Client: The target is a PaaI family thioesterase from Hwanghaeella grinnelliae, possibly one domain of it. Target sequence: MEADKEPLDGSLYPYQELLGYEIAEWEQGRCRVTMPIRDCHTNRHGIPHGGVYASLLDTAMGFAGSYSPPGEEKRFAMTLSLTTNFLSRPKGLVLQAEANVNGGGRNTFFCEGSIVDETGEVIATGIGTFRLRRSKSA
The binder is a nanobody, numbered sequentially along the chain shown, as the target is. Starting binder sequence: QVQLQESGGGLVQAGGSLRLSCAVSGIDISKYIIYWYRQAPGKQRELVAIIDTGGHIRYADSAKGRFTISRDNTKNTVYLQMDNLKPEDTAVYYCNAQRGLYSYWGQGTQVTVSS
Where does it sit?

Consultant: In the starting model, CDR2 and the framework residue L47 cover a patch of the target around P36, I37, R38 and L93. CDR3 runs along the strand E22 to E25 and reaches E6 near the target's N-terminus. The site mixes greasy residues with charged ones: R38 is basic, while E6, E22 and E25 are acidic.

Client: How is each effect judged?

Consultant: Nothing here has been measured in a lab; the structures are predicted, and each effect is called from how a structure prediction model rates the interface. The starting design is the first template, and a variant replaces it only if it is predicted to be better.

Client: Take I27→V/Y59→H, in CDR1 and CDR2.

Consultant: The modelled interface is essentially unchanged, so the template stays. Residue 27 has no steady target contact with either side chain, and residue 59 only grazes the target's L93 as tyrosine or histidine. Edits this peripheral probably have little to act on.

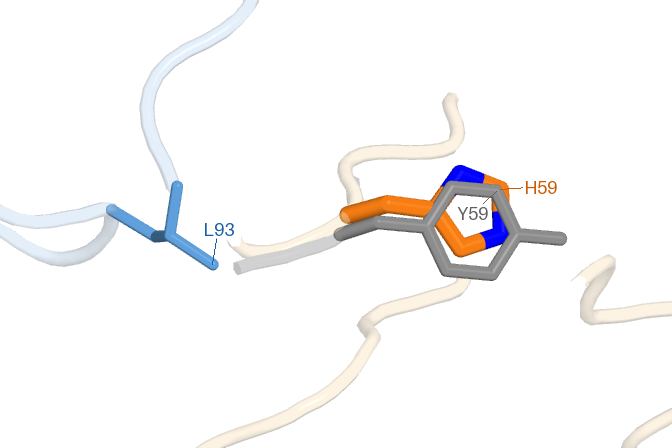
Y59→H in CDR2, with the binder's old side chain in gray, the new one in orange and the target's L93 in blue. The close-ups each come from a single predicted structure, whose polar contacts are dashed; the text counts only contacts that most of the models share.

Client: What about H56→Y/S103→H, in CDR2 and CDR3?

Consultant: This variant outperforms the template in silico and becomes the new one. Y56 rests against the target's R38, as H56 did. At 103, serine touches nothing steadily, whereas histidine packs against A24 and its side chain hydrogen-bonds to that residue's backbone. Q98 also gains a hydrogen bond to T34, while R58 loses its salt bridge with D39 and its contacts with R38. The new contacts at 103 may help, but the two substitutions are not separated.

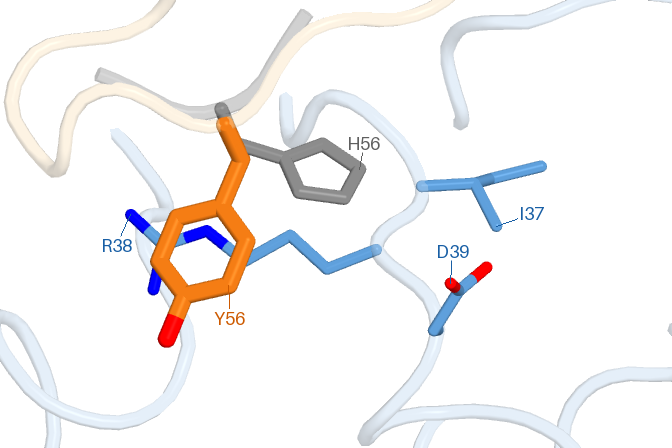
H56→Y in CDR2, near target residues I37, R38 and D39.

Client: Now R58→S alone, in CDR2.

Consultant: It is computed to be favorable, and S58 joins the template. The arginine packs on I37 and L93 and its side chain hydrogen-bonds to the backbone of I37; the serine keeps only the packing on L93. The contact list alone would not predict a gain. One inference is that a small side chain fits this spot more easily than a long one.

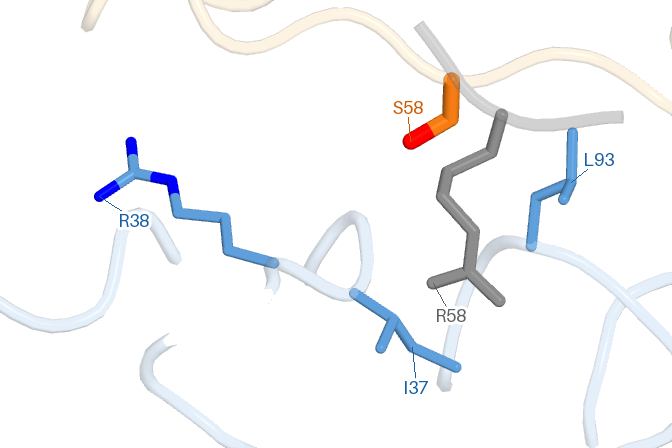
R58→S in CDR2, beside target residues I37, R38 and L93.

Client: And Y32→S/Y56→S, in CDR1 and CDR2?

Consultant: Predicted affinity falls sharply, so the template stays. Y32 has no steady contact at this stage, while Y56 packs on R38. The variant's binding pose is not predicted with confidence, so its contacts cannot be read. Serine offers far less surface than tyrosine, which may matter at 56, but the pair cannot be split.

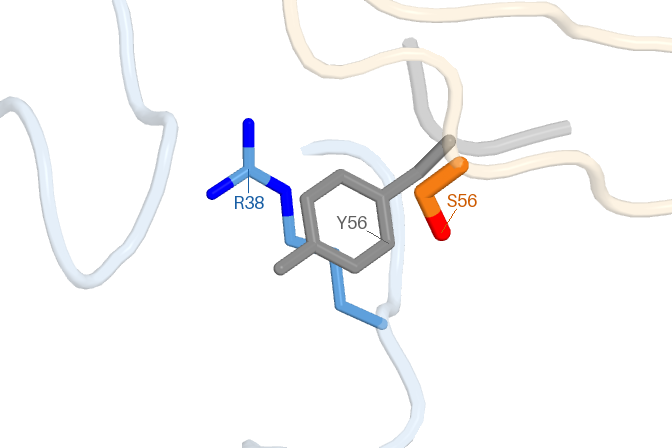
Y56→S in CDR2, with the target's R38.

Client: Position 58 again: S58→N, alone.

Consultant: It underperforms in silico, and serine is retained. Both side chains pack on L93, so the contacts do not explain the drop. Asparagine is larger than serine, which fits the idea that this position favors a small residue, though that remains an inference.

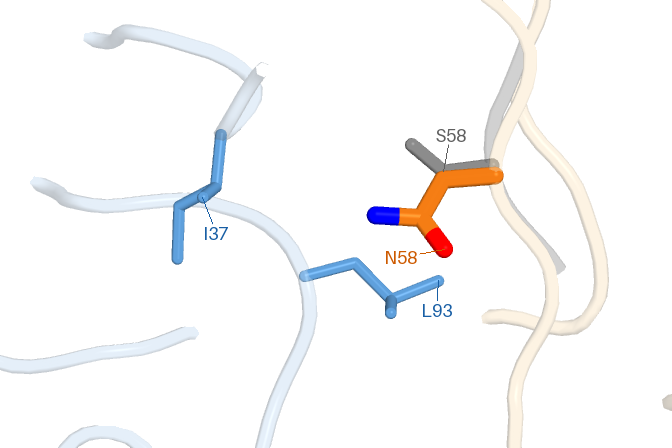
S58→N in CDR2, with target residues I37 and L93.

Client: I50→K, also alone and in CDR2?

Consultant: It is computed to be strongly unfavorable, and I50 stays. The isoleucine packs on P36 and L93, a greasy pairing. With lysine, the model no longer settles on a reliable pose. The likely reason is that a charged side chain is a poor match for those two nonpolar residues.

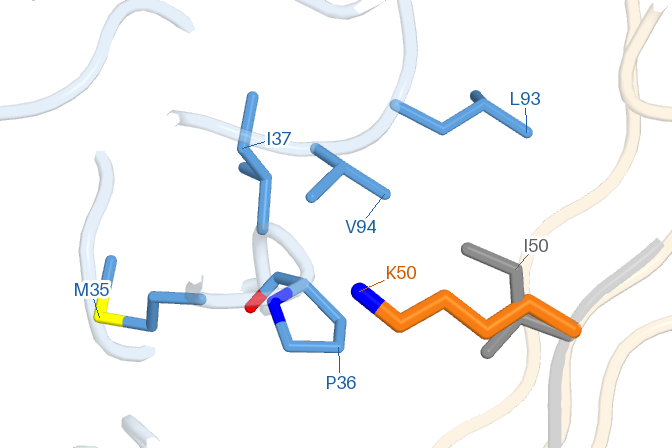
I50→K in CDR2, laid onto the earlier pose near target residues M35, P36, I37, L93 and V94.

Client: Next, I33→F/R99→V, in CDR1 and CDR3.

Consultant: The modelled interface deteriorates badly, and the template is kept. I33 packs on E22 and P36, and R99 forms a salt bridge with E6. The variant has no trustworthy pose to compare. Valine cannot replace the arginine's charge opposite E6, a plausible part of the loss, but phenylalanine at 33 may contribute too.

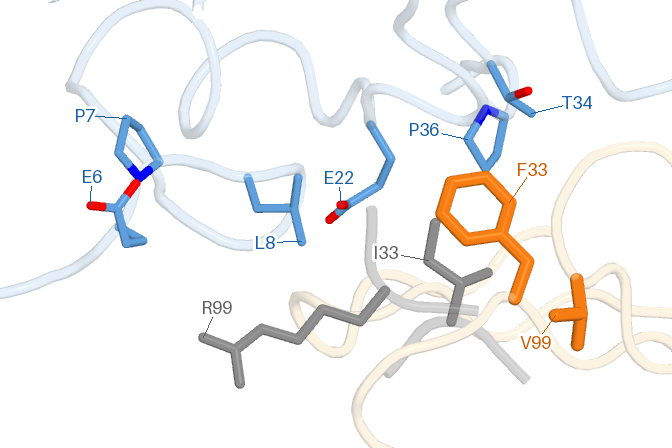
I33→F and R99→V, near target residues E6, P7, L8, E22, T34 and P36.

Client: Then Y56→S/Y102→N, in CDR2 and CDR3?

Consultant: This one underperforms in silico, so both tyrosines stay. S56 still packs on R38. At 102, tyrosine packs on K5 and P7, but asparagine makes only slight contact with D4 and K5. The loss of an aromatic surface at 102 is a reasonable suspect, though the smaller residue at 56 could also be involved.

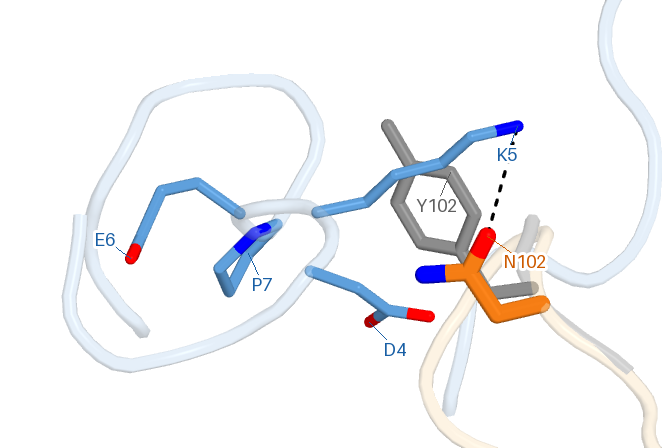
Y102→N in CDR3, near target residues D4, K5, E6 and P7.

Client: How does Y35→R/G100→V do, in CDR1 and CDR3?

Consultant: Predicted affinity falls steeply, and the template does not change. Y35 lightly touches P36 and V94, while G100 hydrogen-bonds to E22 through its own backbone. No dependable pose emerges for the variant. Arginine brings charge towards nonpolar neighbors and valine adds bulk to a glycine; either could hurt, and the trial does not say which.

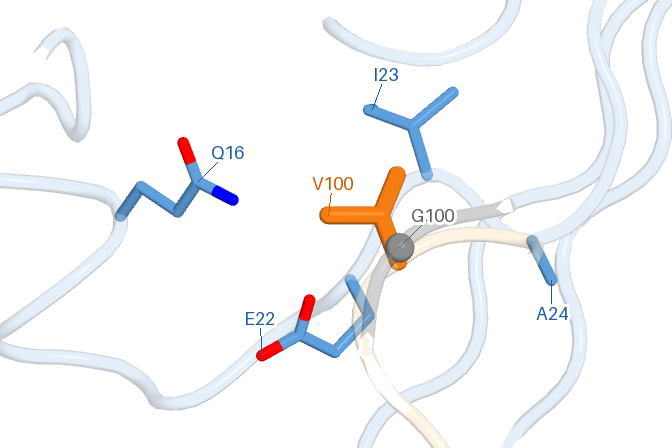
G100→V in CDR3, laid onto the earlier pose near target residues Q16, E22, I23 and A24.

Client: T53→K/Y104→F, in CDR2 and CDR3?

Consultant: The modelled interface improves, and both substitutions enter the template. T53 merely brushes R38, whereas K53 forms a salt bridge with E22, a natural match of opposite charges. Y104 has no steady contact, but F104 packs on A3. Nearby, Y32 now hydrogen-bonds through its side chain to D4 and to the backbone of A3, and G26 pairs backbone to backbone with M1. The binder therefore holds more of the target's N-terminal segment, but the gain belongs to the pair.

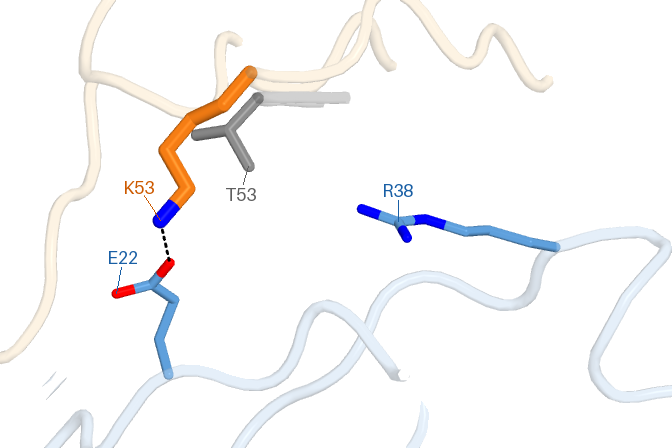
T53→K in CDR2, with target residues E22 and R38.

Client: With that template, what does Y32→K/L101→I do, in CDR1 and CDR3?

Consultant: It is computed to be strongly unfavorable and is not carried forward. Y32 packs on A3 as well as making its hydrogen bonds there and to D4. L101 packs on I23 and E25 and pairs with I23 through the backbone. The variant's pose is too uncertain to show which contacts survive. Lysine lacks the tyrosine's aromatic ring, a possible cause, but the effect of isoleucine is not isolated.

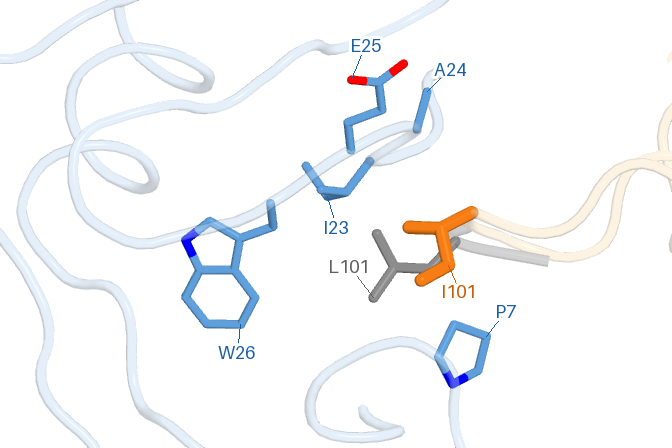
L101→I in CDR3, near target residues P7, I23, A24, E25 and W26.

Client: Y35→M/Y56→W, in CDR1 and CDR2?

Consultant: The variant underperforms in silico by a wide margin, and the template stands. M35 loses the light touch on P36 and V94. W56 packs on both R38 and D39, more than Y56 does, and Y102 gains a hydrogen bond to the backbone of E2. Against that, the G26 pairing with M1 disappears, as does the packing of I33 and Q98 on E22. Extra contact at 56 does not rescue the pair, perhaps because the larger tryptophan disturbs its surroundings.

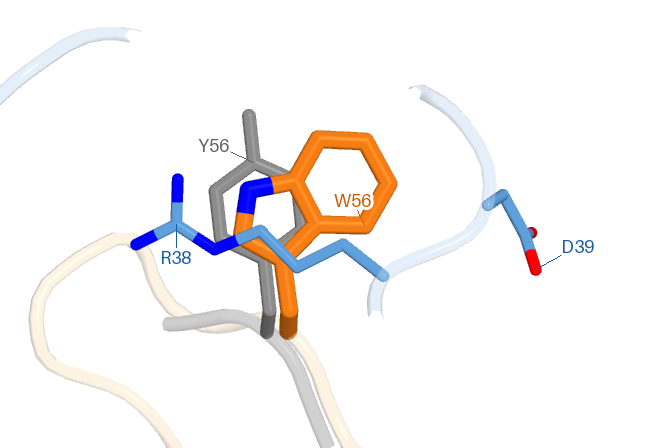
Y56→W in CDR2, with target residues R38 and D39.

Client: What of Y32→P/Y102→T, in CDR1 and CDR3?

Consultant: Predicted affinity drops heavily, so the tyrosines remain. Y32 loses its contacts with A3 and D4, and Y102 loses its packing on A3. G26, I27 and D28 also let go of M1 or D4. New contacts from S58 to I37 and from Q98 to T34 do not compensate. Neither replacement is aromatic, which probably weakens the hold on the N-terminal segment, but the two losses are entangled.

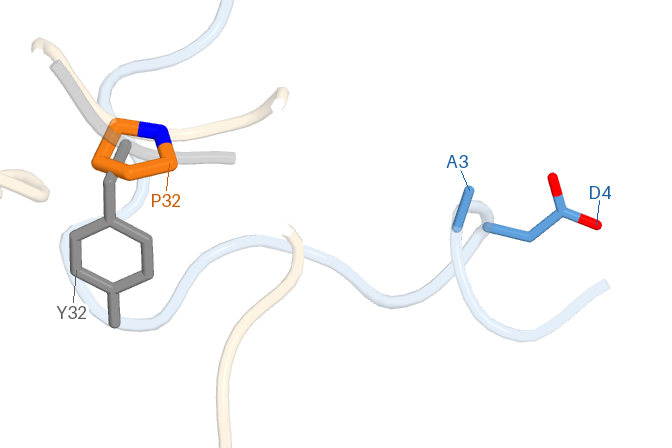
Y32→P in CDR1, beside target residues A3 and D4.

Client: Now I33→K/R99→W, in CDR1 and CDR3.

Consultant: The modelled interface deteriorates severely, and neither substitution is kept. I33 packs on E22 and P36, while R99 in this template hydrogen-bonds through its side chain to the backbone of A3 and D4. The variant gives no reliable pose. Tryptophan lacks the arginine's positive charge, which may count near this acidic stretch, but lysine at 33 could be equally responsible.

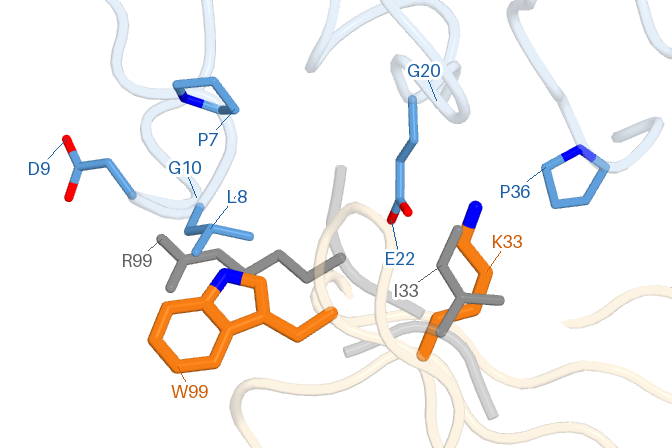
I33→K and R99→W, near target residues P7, L8, D9, G10, G20, E22 and P36.

Client: I50→V/F104→M, in CDR2 and CDR3?

Consultant: It is computed to be strongly unfavorable, and the template holds. V50 still packs on P36 and L93. M104, however, loses the contact with A3, and G26, I27 and D28 lose theirs with M1 and D4. The aromatic ring at 104 may help to hold this segment, although the shorter side chain at 50 cannot be ruled out.

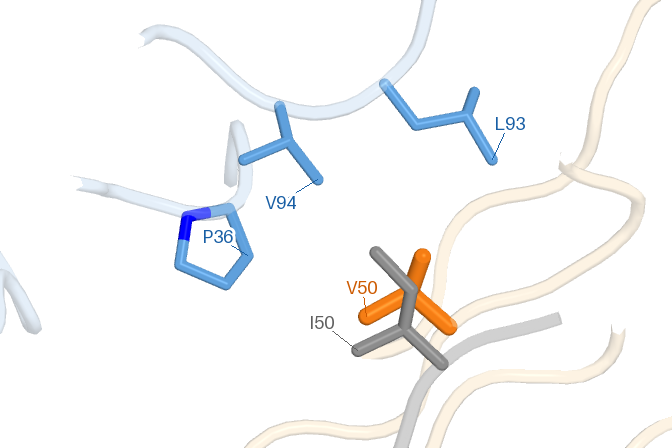
I50→V in CDR2, with target residues P36, L93 and V94.

Client: And Y102→D/H103→S, both in CDR3?

Consultant: Predicted affinity falls, and the template is unchanged. D102 no longer packs on A3, and S103 loses both the packing on A24 and the hydrogen bond to its backbone. The CDR1 contacts with M1 and D4 go as well. Both new side chains are smaller and nonaromatic, which probably costs contact surface, but their shares are unknown.

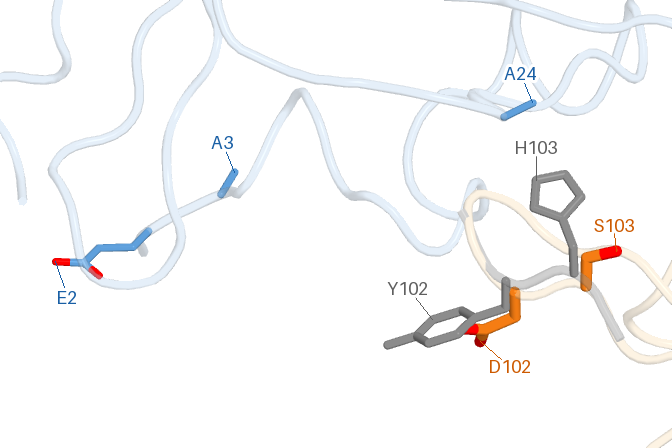
Y102→D and H103→S in CDR3, near target residues E2, A3 and A24.

Client: I50→V/L101→Y, in CDR2 and CDR3?

Consultant: This variant underperforms in silico, so I50 and L101 stay. V50 again keeps P36 and L93. Y101 touches more of the target than L101 does, adding L8, A24 and W26, but its backbone pairing with I23 is no longer seen. H103 also loses its hydrogen bond to A24, and G26 its pairing with M1. The bulkier tyrosine may displace its neighbors, though the pair does not isolate that.

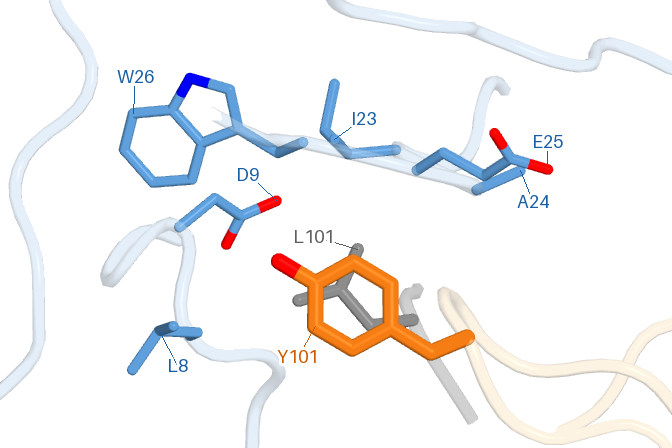
L101→Y in CDR3, near target residues L8, I23, A24, E25 and W26.

Client: So which design finishes as the overall best?

Consultant: The template carrying T53→K/Y104→F, on top of H56→Y/S103→H and R58→S. It is predicted to be far better than the starting design, with a confidently modelled interface. Final binder sequence: QVQLQESGGGLVQAGGSLRLSCAVSGIDISKYIIYWYRQAPGKQRELVAIIDKGGYISYADSAKGRFTISRDNTKNTVYLQMDNLKPEDTAVYYCNAQRGLYHFWGQGTQVTVSS

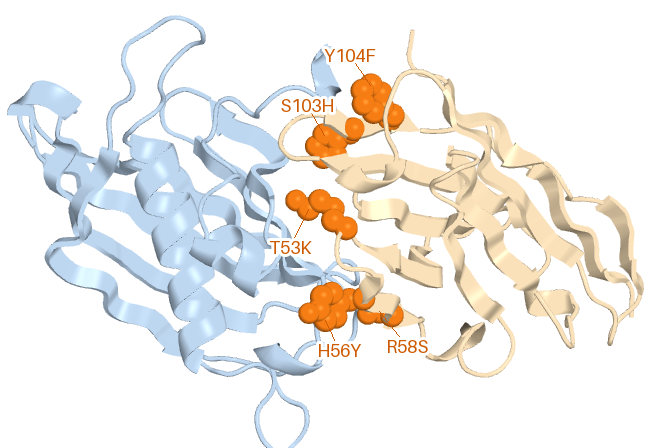
The whole final complex, with the target in pale blue, the binder in pale orange and the side chains that differ from the start as orange spheres.

Client: What does this target want from a binder?

Consultant: The predictions favor three groups of contacts.

The first is a greasy contact with P36 and L93. I50 is central: lysine there is strongly unfavorable on its own, while valine keeps the contacts but appears only in losing pairs. I33 belongs here too, though its replacements were never tested alone. Position 58 favors a small serine over both arginine and asparagine, the clearest lesson about size.

The second is CDR3 along the strand E22 to A24. L101 and G100 are best left alone on present evidence, and H103 suits A24. K53 adds an opposite charge facing E22, though its gain is shared with F104.

The third is the N-terminal segment, M1 to D4. Aromatic residues at 32, 102 and 104 and a positively charged arginine at 99 are favored, with the caution that every replacement there was paired. Tyrosine at 56, against R38, also looks preferable to serine or tryptophan, with the same caution.

What to avoid is charge against the greasy patch, bulk at 58, and judging a substitution by its contact count: R58→S loses contacts and is predicted to help, while L101→Y gains them within a variant predicted to be worse.